Designing a minibinder against a β-sheet face of GrlR

The surface we are looking at is a stretch of β-sheet, with adjoining loops, on GrlR, a negative regulator of type III secretion from Bradyrhizobium sp. Glycines and hydrophobic side chains lie among polar and charged ones, and a 78-residue minibinder covers them, mostly with its own strands. Every structure and binding effect here is a model's prediction, and none should be taken as an experimental result.

Here is the target: MIRNGLYHITVEMLDGIKGGNQGVMVVRDGTLRGGDSFFYAFGTYTAADGRWKGEVTNQEHSPTFGERPVWERKVVTIGFTGTYTDDAAESDGIALAGKQSIRFKSRLRLLVPD

And here is the starting binder: SSEVFGVRDEDGGYIFFFPDEDTGEVEIRIRNTKDKETLIKLVEELKEKFIEENEGDDSESTFEVLQSIEEFLKSLKQ

Computed backbone of the complex, before any changes:
Amino acid sequence: MIRNGLYHITVEMLDGIKGGNQGVMVVRDGTLRGGDSFFYAFGTYTAADGRWKGEVTNQEHSPTFGERPVWERKVVTIGFTGTYTDDAAESDGIALAGKQSIRFKSRLRLLVPD
Amino acid sequence: SSEVFGVRDEDGGYIFFFPDEDTGEVEIRIRNTKDKETLIKLVEELKEKFIEENEGDDSESTFEVLQSIEEFLKSLKQ
Repeated sequence: MIRNGLYHITVEMLDGIKGGNQGVMVVRDGTLRGGDSFFYAFGTYTAADGRWKGEVTNQEHSPTFGERPVWERKVVTIGFTGTYTDDAAESDGIALAGKQSIRFKSRLRLLVPD
Repeated sequence: SSEVFGVRDEDGGYIFFFPDEDTGEVEIRIRNTKDKETLIKLVEELKEKFIEENEGDDSESTFEVLQSIEEFLKSLKQ
């Protein structure tokens, strides 16, 4: 089982545009809650045998600015799969915003265990 | 190779396919679709996007995912 706790998360969009995003994510009992400077995130996951998968909705809480088309949408629907260890996790996924889709990679590092 | 794939419409409906490379099975998750006709349209869009994104990829995992999409689409039209 992935450990419950507060994680640091980094996200790299695989769209050729430089720069990533960072935030925090609470991983707890099959639920995800988190955010960054512009979006908050909520979702669910299942995890077993060092592998996890899930769905996340990112919604705008503050006006965005930048050059990424995905960040210009107020709602982003995310699906991911990945792996985890005792204090870290990785994911690969796809972010859906309107009719656009962008692949991403993310990394989670445990900050505060429950 | 166990990459999730998905599509959404402007009305908030969406589908994800979660392939399992070890078993060749695909978990299908469907959200917020109003009816069967809308679902069929989304699966058809997903198939088109999958084919386009994987053009020239003849791997077994890509073939298995496409086969799963087609089987699911066939089941919806029966």

At the outset, binder V4 lies over target G79, F80 and G93, while binder F16 spans target E55, T77, I78, G79, I94 and L96. Each variant is built on the best design so far, the current lead, and compared with it. Replacements are always in the binder.

We begin with S2→L in the first strand, where the serine has a backbone hydrogen bond to target T81. The replacement has no predicted effect on binding. Leucine makes no lasting contact, so that bond seems dispensable.

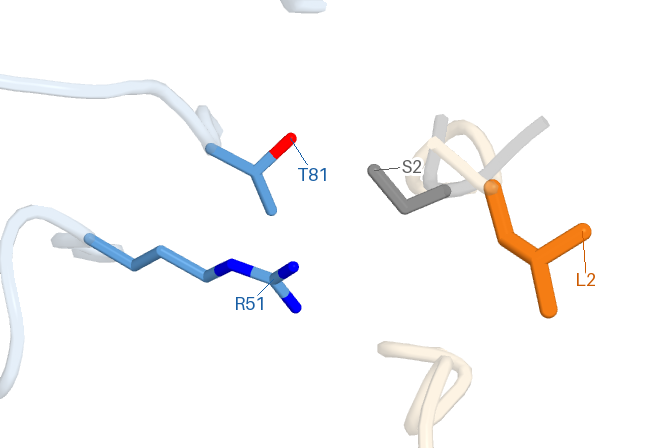
S2→L near target R51 and T81, with the old side chain gray, the new one orange and target residues blue. Throughout, dashed lines are the polar contacts of just the one model drawn; the text follows the consensus of the predictions, so the two can differ.

Next come F5→H, R8→Y and R31→K. F5 grazes target R103, R8 hydrogen-bonds to target T77 and rests against L96, and R31, in the third strand, forms a salt bridge with target E55. Together they make a poorer predicted binder. H5 hydrogen-bonds to R103 and K31 keeps the bridge, while Y8 lies against target L96 and G98 without the T77 bond. That loss may matter, but we cannot assign blame.

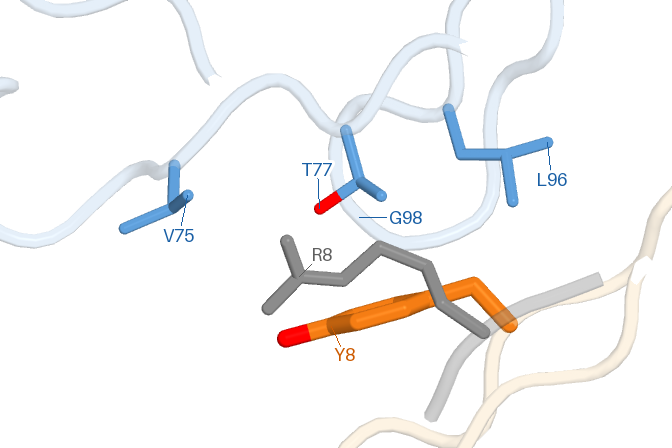
R8→Y beside target V75, T77, L96 and G98.

Now take R31→K alone, at the salt bridge to target E55. Modelled binding holds steady. Lysine preserves the bridge, and binder R8 gains a hydrogen bond to the backbone of target V75. This points to positions 5 and 8 for the previous decline.

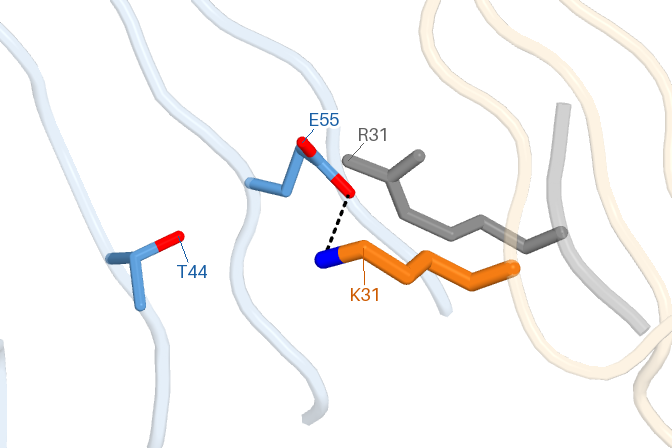
R31→K with target T44 and E55.

Consider E3→Q, F5→D and F18→H. E3 pairs with target R103, F5 brushes it, and F18, in the second strand, leans on target K53 and T81. The predicted effect is strongly unfavorable. No reliable bound arrangement emerges, so there are no new contacts to read. Making two aromatic positions polar is a possible cause.

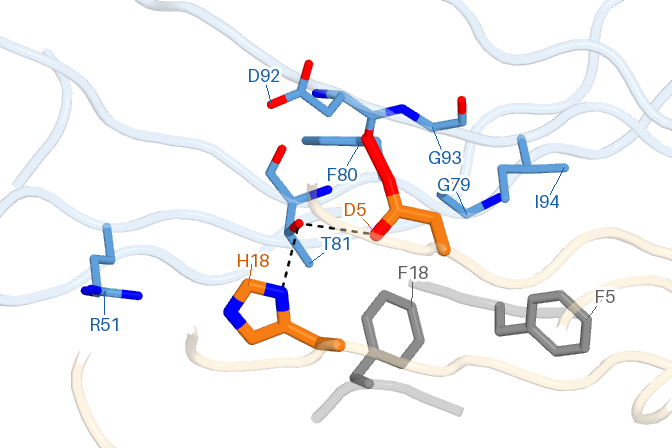
F18→H and F5→D near target R51, G79, F80, T81, D92, G93 and I94.

We turn to S2→L, E10→D and R31→H. S2 bonds to target T81, E10 skims target K99 from a loop, and R31 bridges to target E55. The computed verdict is no difference. L2 lets go, D10 remains marginal, and H31 presses against E55 and hydrogen-bonds to it, although binder Y14 loses its own bond there. A full positive charge seems unnecessary at position 31.

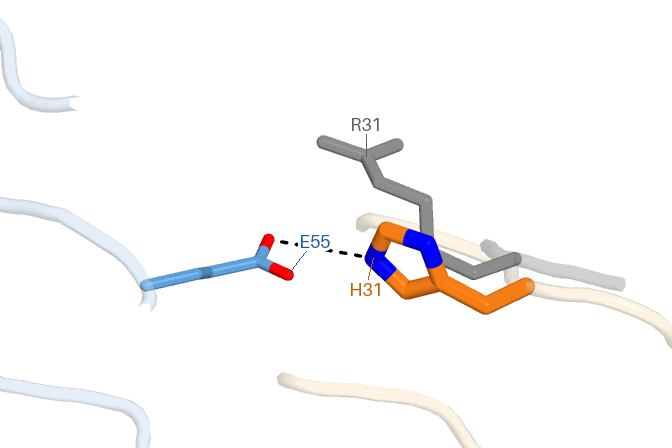
R31→H facing target E55.

F5→Y adds a hydroxyl to the ring that grazes target R103. In predicted binding, this is an improvement, and the variant becomes the current lead. Tyrosine only lightly touches target I94 and R103, and the Y14 bond to target E55 disappears, so the contacts do not explain the gain.

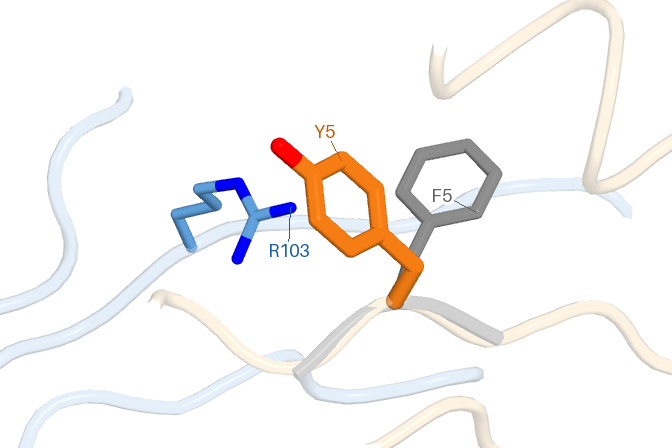
F5→Y beside target R103.

On that background come Y5→A, R8→E and K36→R. Y5 brushes target I94 and R103, R8 contacts target T77 and L96, and K36, in the first helix, has no partner. The set leaves predicted binding about unchanged. Yet E8 bridges to target R73, lies along L96, A97 and G98, and hydrogen-bonds to the A97 and G98 backbone. A5 only grazes I94, R36 stays free, and binder R31 loses its bridge to target E55. Gains and losses may cancel.

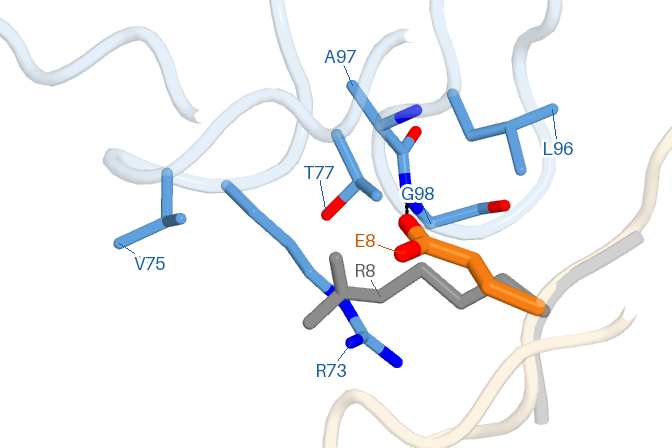
R8→E among target R73, V75, T77, L96, A97 and G98.

Another variant combines R8→E with F17→L and E25→D. Of the old residues, only R8 holds the target, at T77 and L96. This makes a better predicted binder, and all three replacements enter the lead. L17 and D25 stay off the interface, while E8 rests on target L96 and G98 and bonds to the backbone of A97 and G98. A carboxylate suits exposed backbone NH groups, which makes E8 a plausible contributor, though it is not isolated.

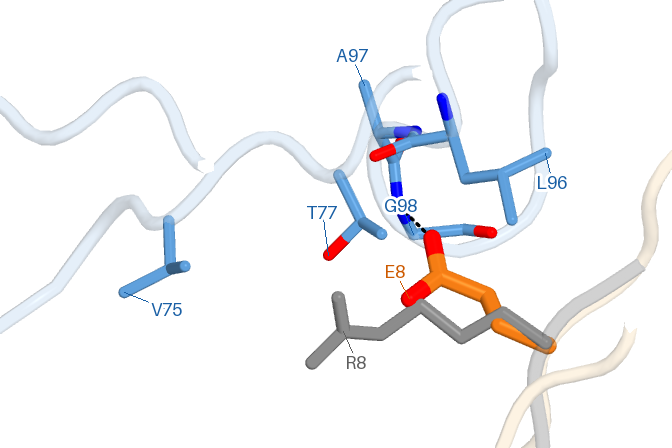
R8→E with target V75, T77, L96, A97 and G98.

Now we try Y5→F, E8→K and R29→E. Y5 skims target I94 and R103, E8 holds the target backbone at A97 and G98, and R29, in the third strand, bridges to target E55 while sitting near the like charge of K53. Modelled binding drops. F5 grazes R103, and K8 trades the glutamate's bonds for ones to target T77 and K99. E29 puts a negative charge beside E55, and binder E53 loses its bridge to R103. Any of these could contribute.

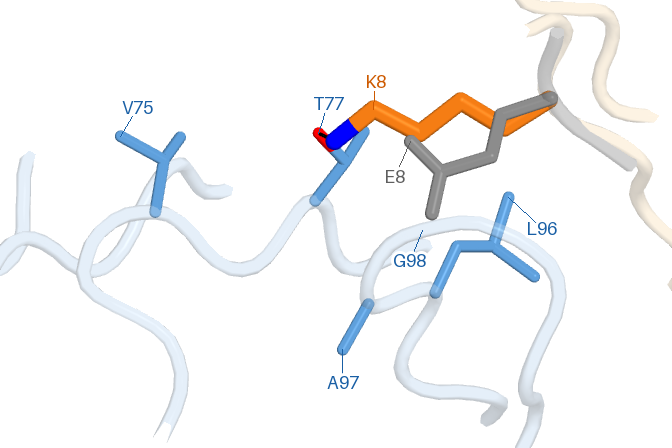
E8→K near target V75, T77, L96, A97 and G98.

Take E3→S, Y5→A, E8→Q and R31→H. The old residues meet the target at R103, around I94, along L96 to G98, and at E55, respectively. The predicted effect is essentially nil. S3 hydrogen-bonds to target D92 and R103, Q8 keeps the G98 backbone bond, H31 bonds to E55, and A5 just reaches I94. Neutral hydrogen bonds can apparently stand in for charged ones here.

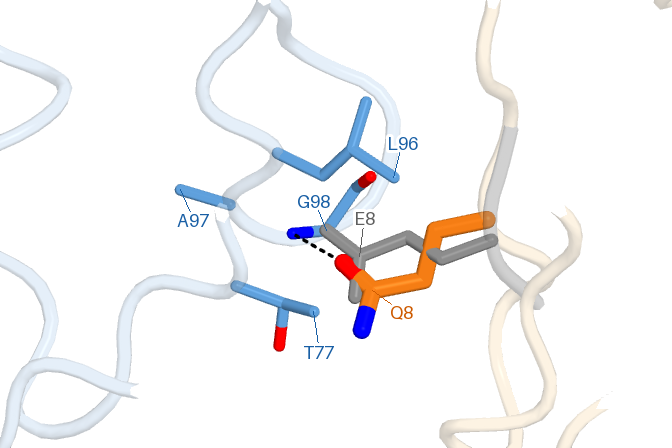
E8→Q with target T77, L96, A97 and G98.

Compare E3→S, Y5→L and E8→R, again changing the partner of target R103, the ring near target I94 and the grip on the A97 and G98 backbone. The model's verdict is worse. S3 and L5 make only glancing contacts, and R8 returns to target T77 and L96, with a backbone bond to K99. As with lysine, losing the G98 bond is a reasonable suspect.

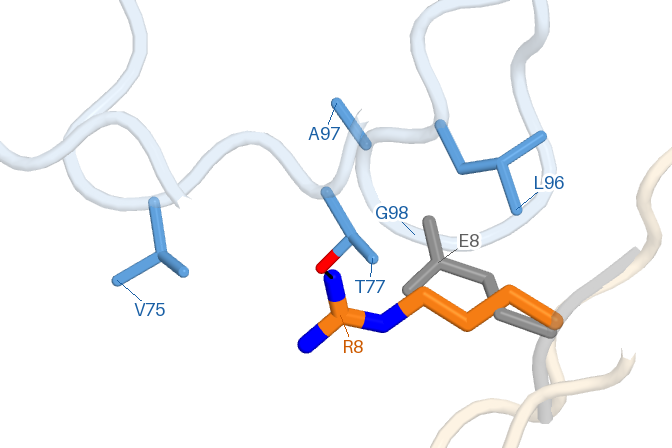
E8→R beside target V75, T77, L96, A97 and G98.

Next, E3→S comes with G24→N in the third strand and T38→A and E45→D in the first helix. Only E3 has a target partner, R103. Predicted binding takes a step forward, and all four join the lead. S3 merely brushes target T81, the other three remain out of contact, and binder E21 gains a salt bridge to target R51. That bridge might help, but no single replacement can claim the credit.

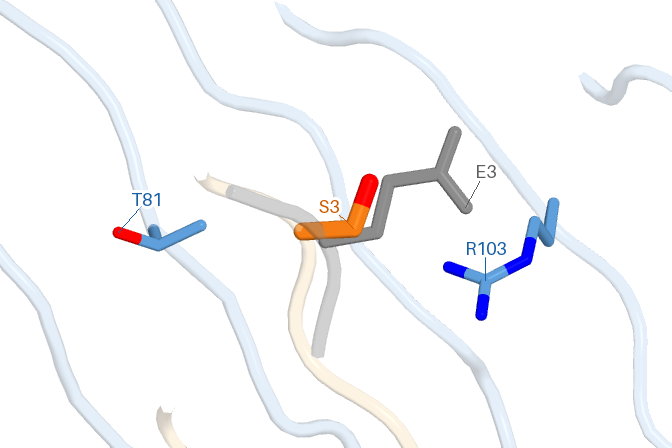
E3→S near target T81 and R103.

Then we have P19→V, R31→H and E70→D. P19, in the second strand, and E70, in the second helix, have no target contacts, while R31 bridges to target E55. The combination improves predicted binding and is carried forward. H31 nestles against E55 with a hydrogen bond, V19 and D70 stay out of contact, and the E21 bridge goes. Since H31 also appears in variants that hold level, the gain may come from elsewhere, perhaps from valine suiting a strand better than proline.

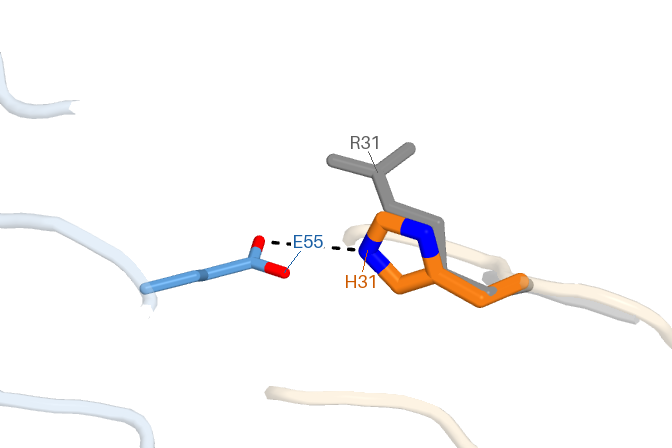
R31→H against target E55.

Consider S1→W, E8→Y and D20→Q. S1, at the chain's tip, grazes target R51, and D20 forms a salt bridge with it. E8 now bridges to target R73 as well as holding the A97 and G98 backbone. The result is a far poorer predicted binder. W1 remains marginal, Q20 disengages, and Y8 keeps only its packing against target L96 and G98. Losing polar anchors at both sites probably accounts for this.

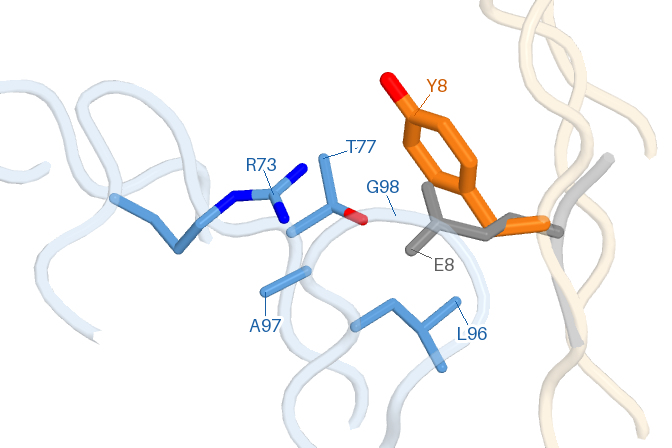
E8→Y among target R73, T77, L96, A97 and G98.

We move to S2→Q, V4→E and F18→L. S2 rests on target T81, F18 lies against target K53, and V4 covers target G79, F80, T81 and G93, with a backbone bond to R103. Modelled binding falls sharply. The binder cannot be placed with confidence. Forcing a charge into the valine's snug site is a likely cause, although the loss of F18 may share the blame.

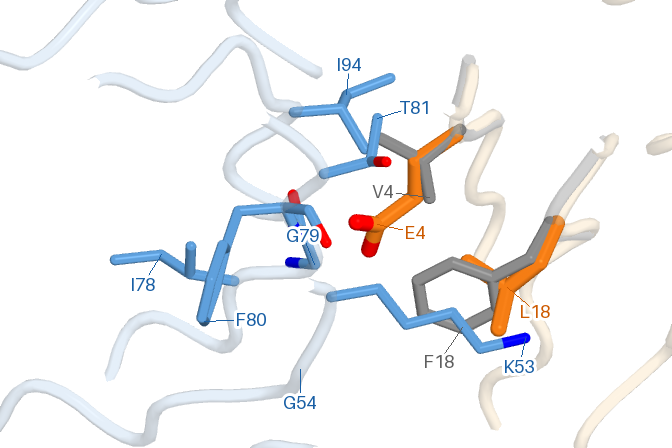
V4→E and F18→L, laid onto the earlier design's pose, with target K53, G54, I78, G79, F80, T81 and I94.

R29→P, on its own, replaces the arginine that bridges to target E55 near K53. Its predicted effect is strongly unfavorable. Proline touches E55 without a bridge, and farther away, binder E8 loses its bond to target A97 and Y14 slips off target L96. Proline lacks a backbone NH, so it probably distorts the strand as well as removing the charge.

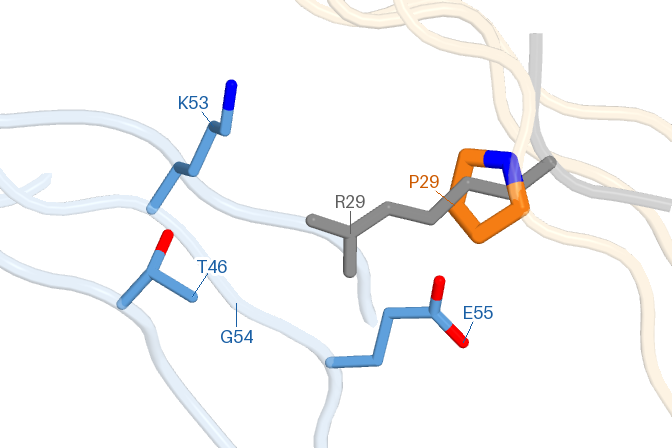
R29→P near target T46, K53, G54 and E55.

E8→Q, also alone, neutralizes the residue holding target R73 and the stretch from L96 to G98. The computed verdict is no real difference. Glutamine gives up the R73 bridge and the A97 bond, but keeps the packing and the G98 backbone bond, while binder S2 regains its bond to target T81. Accepting a hydrogen bond from G98 seems more important than the charge.

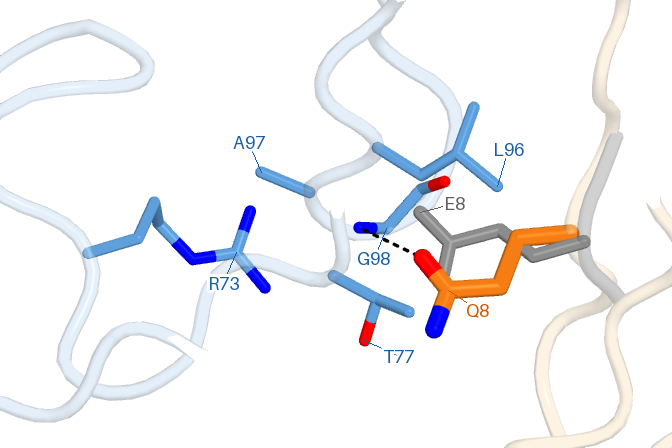
E8→Q beside target R73, T77, L96, A97 and G98.

E27→I changes the third-strand glutamate that forms a salt bridge with target K53. In predicted binding, this is a step backward. Isoleucine hardly reaches the lysine. Binder R29 no longer crowds K53, but that relief apparently does not repay the lost bridge.

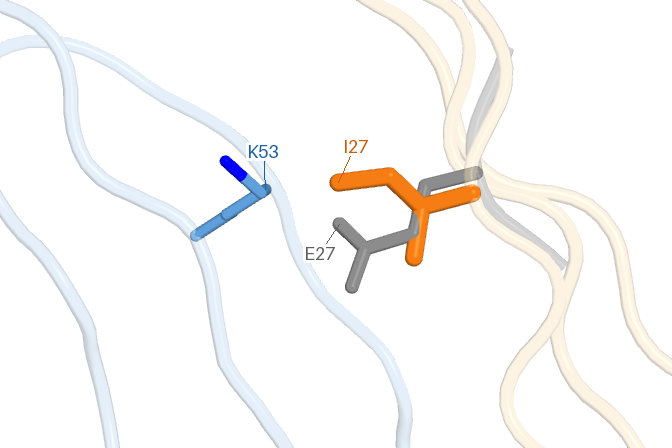
E27→I facing target K53.

The best design overall carries E3→S, F5→Y, R8→E, F17→L, P19→V, G24→N, E25→D, R31→H, T38→A, E45→D and E70→D. It is predicted to bind far better than the start, with a confidently modelled interface.

Here is its sequence: SSSVYGVEDEDGGYIFLFVDEDTNDVEIRIHNTKDKEALIKLVEDLKEKFIEENEGDDSESTFEVLQSIDEFLKSLKQ

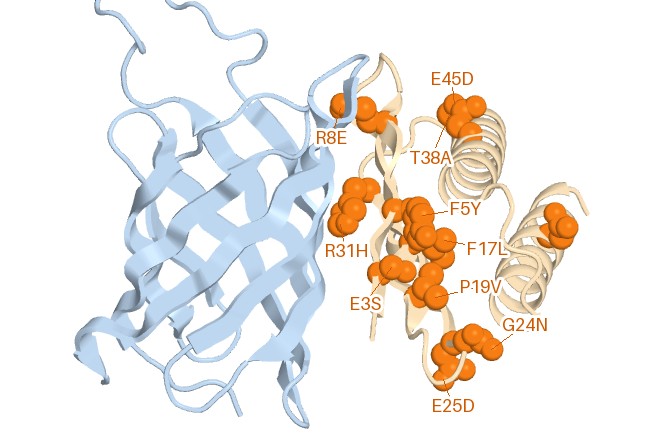
The final complex, with the target pale blue, the binder pale orange and side chains that differ from the start as orange spheres.

So what does this target want? The predictions favor a hydrophobic center, with binder V4 over target G79 and G93, F16 reaching I78, I94 and L96, and Y14 and F18 alongside, although none of these is tested alone. At binder position 8, they favor glutamate or glutamine, able to accept a hydrogen bond from the target's G98 backbone. At position 5, tyrosine does better than phenylalanine, for reasons that remain unclear.

Around that center, the predictions favor complementary charges: binder E27 for target K53, and R29 for target E55, with histidine, lysine or arginine at position 31. The final model also pairs binder D20 and D22 with target R51, and binder E53 with target R103. What they suggest avoiding is proline at position 29 and isoleucine in place of E27. On the weaker evidence of combined replacements, they also disfavor an acid at position 4 or 29, a basic or aromatic residue at position 8, and giving up F18 or D20.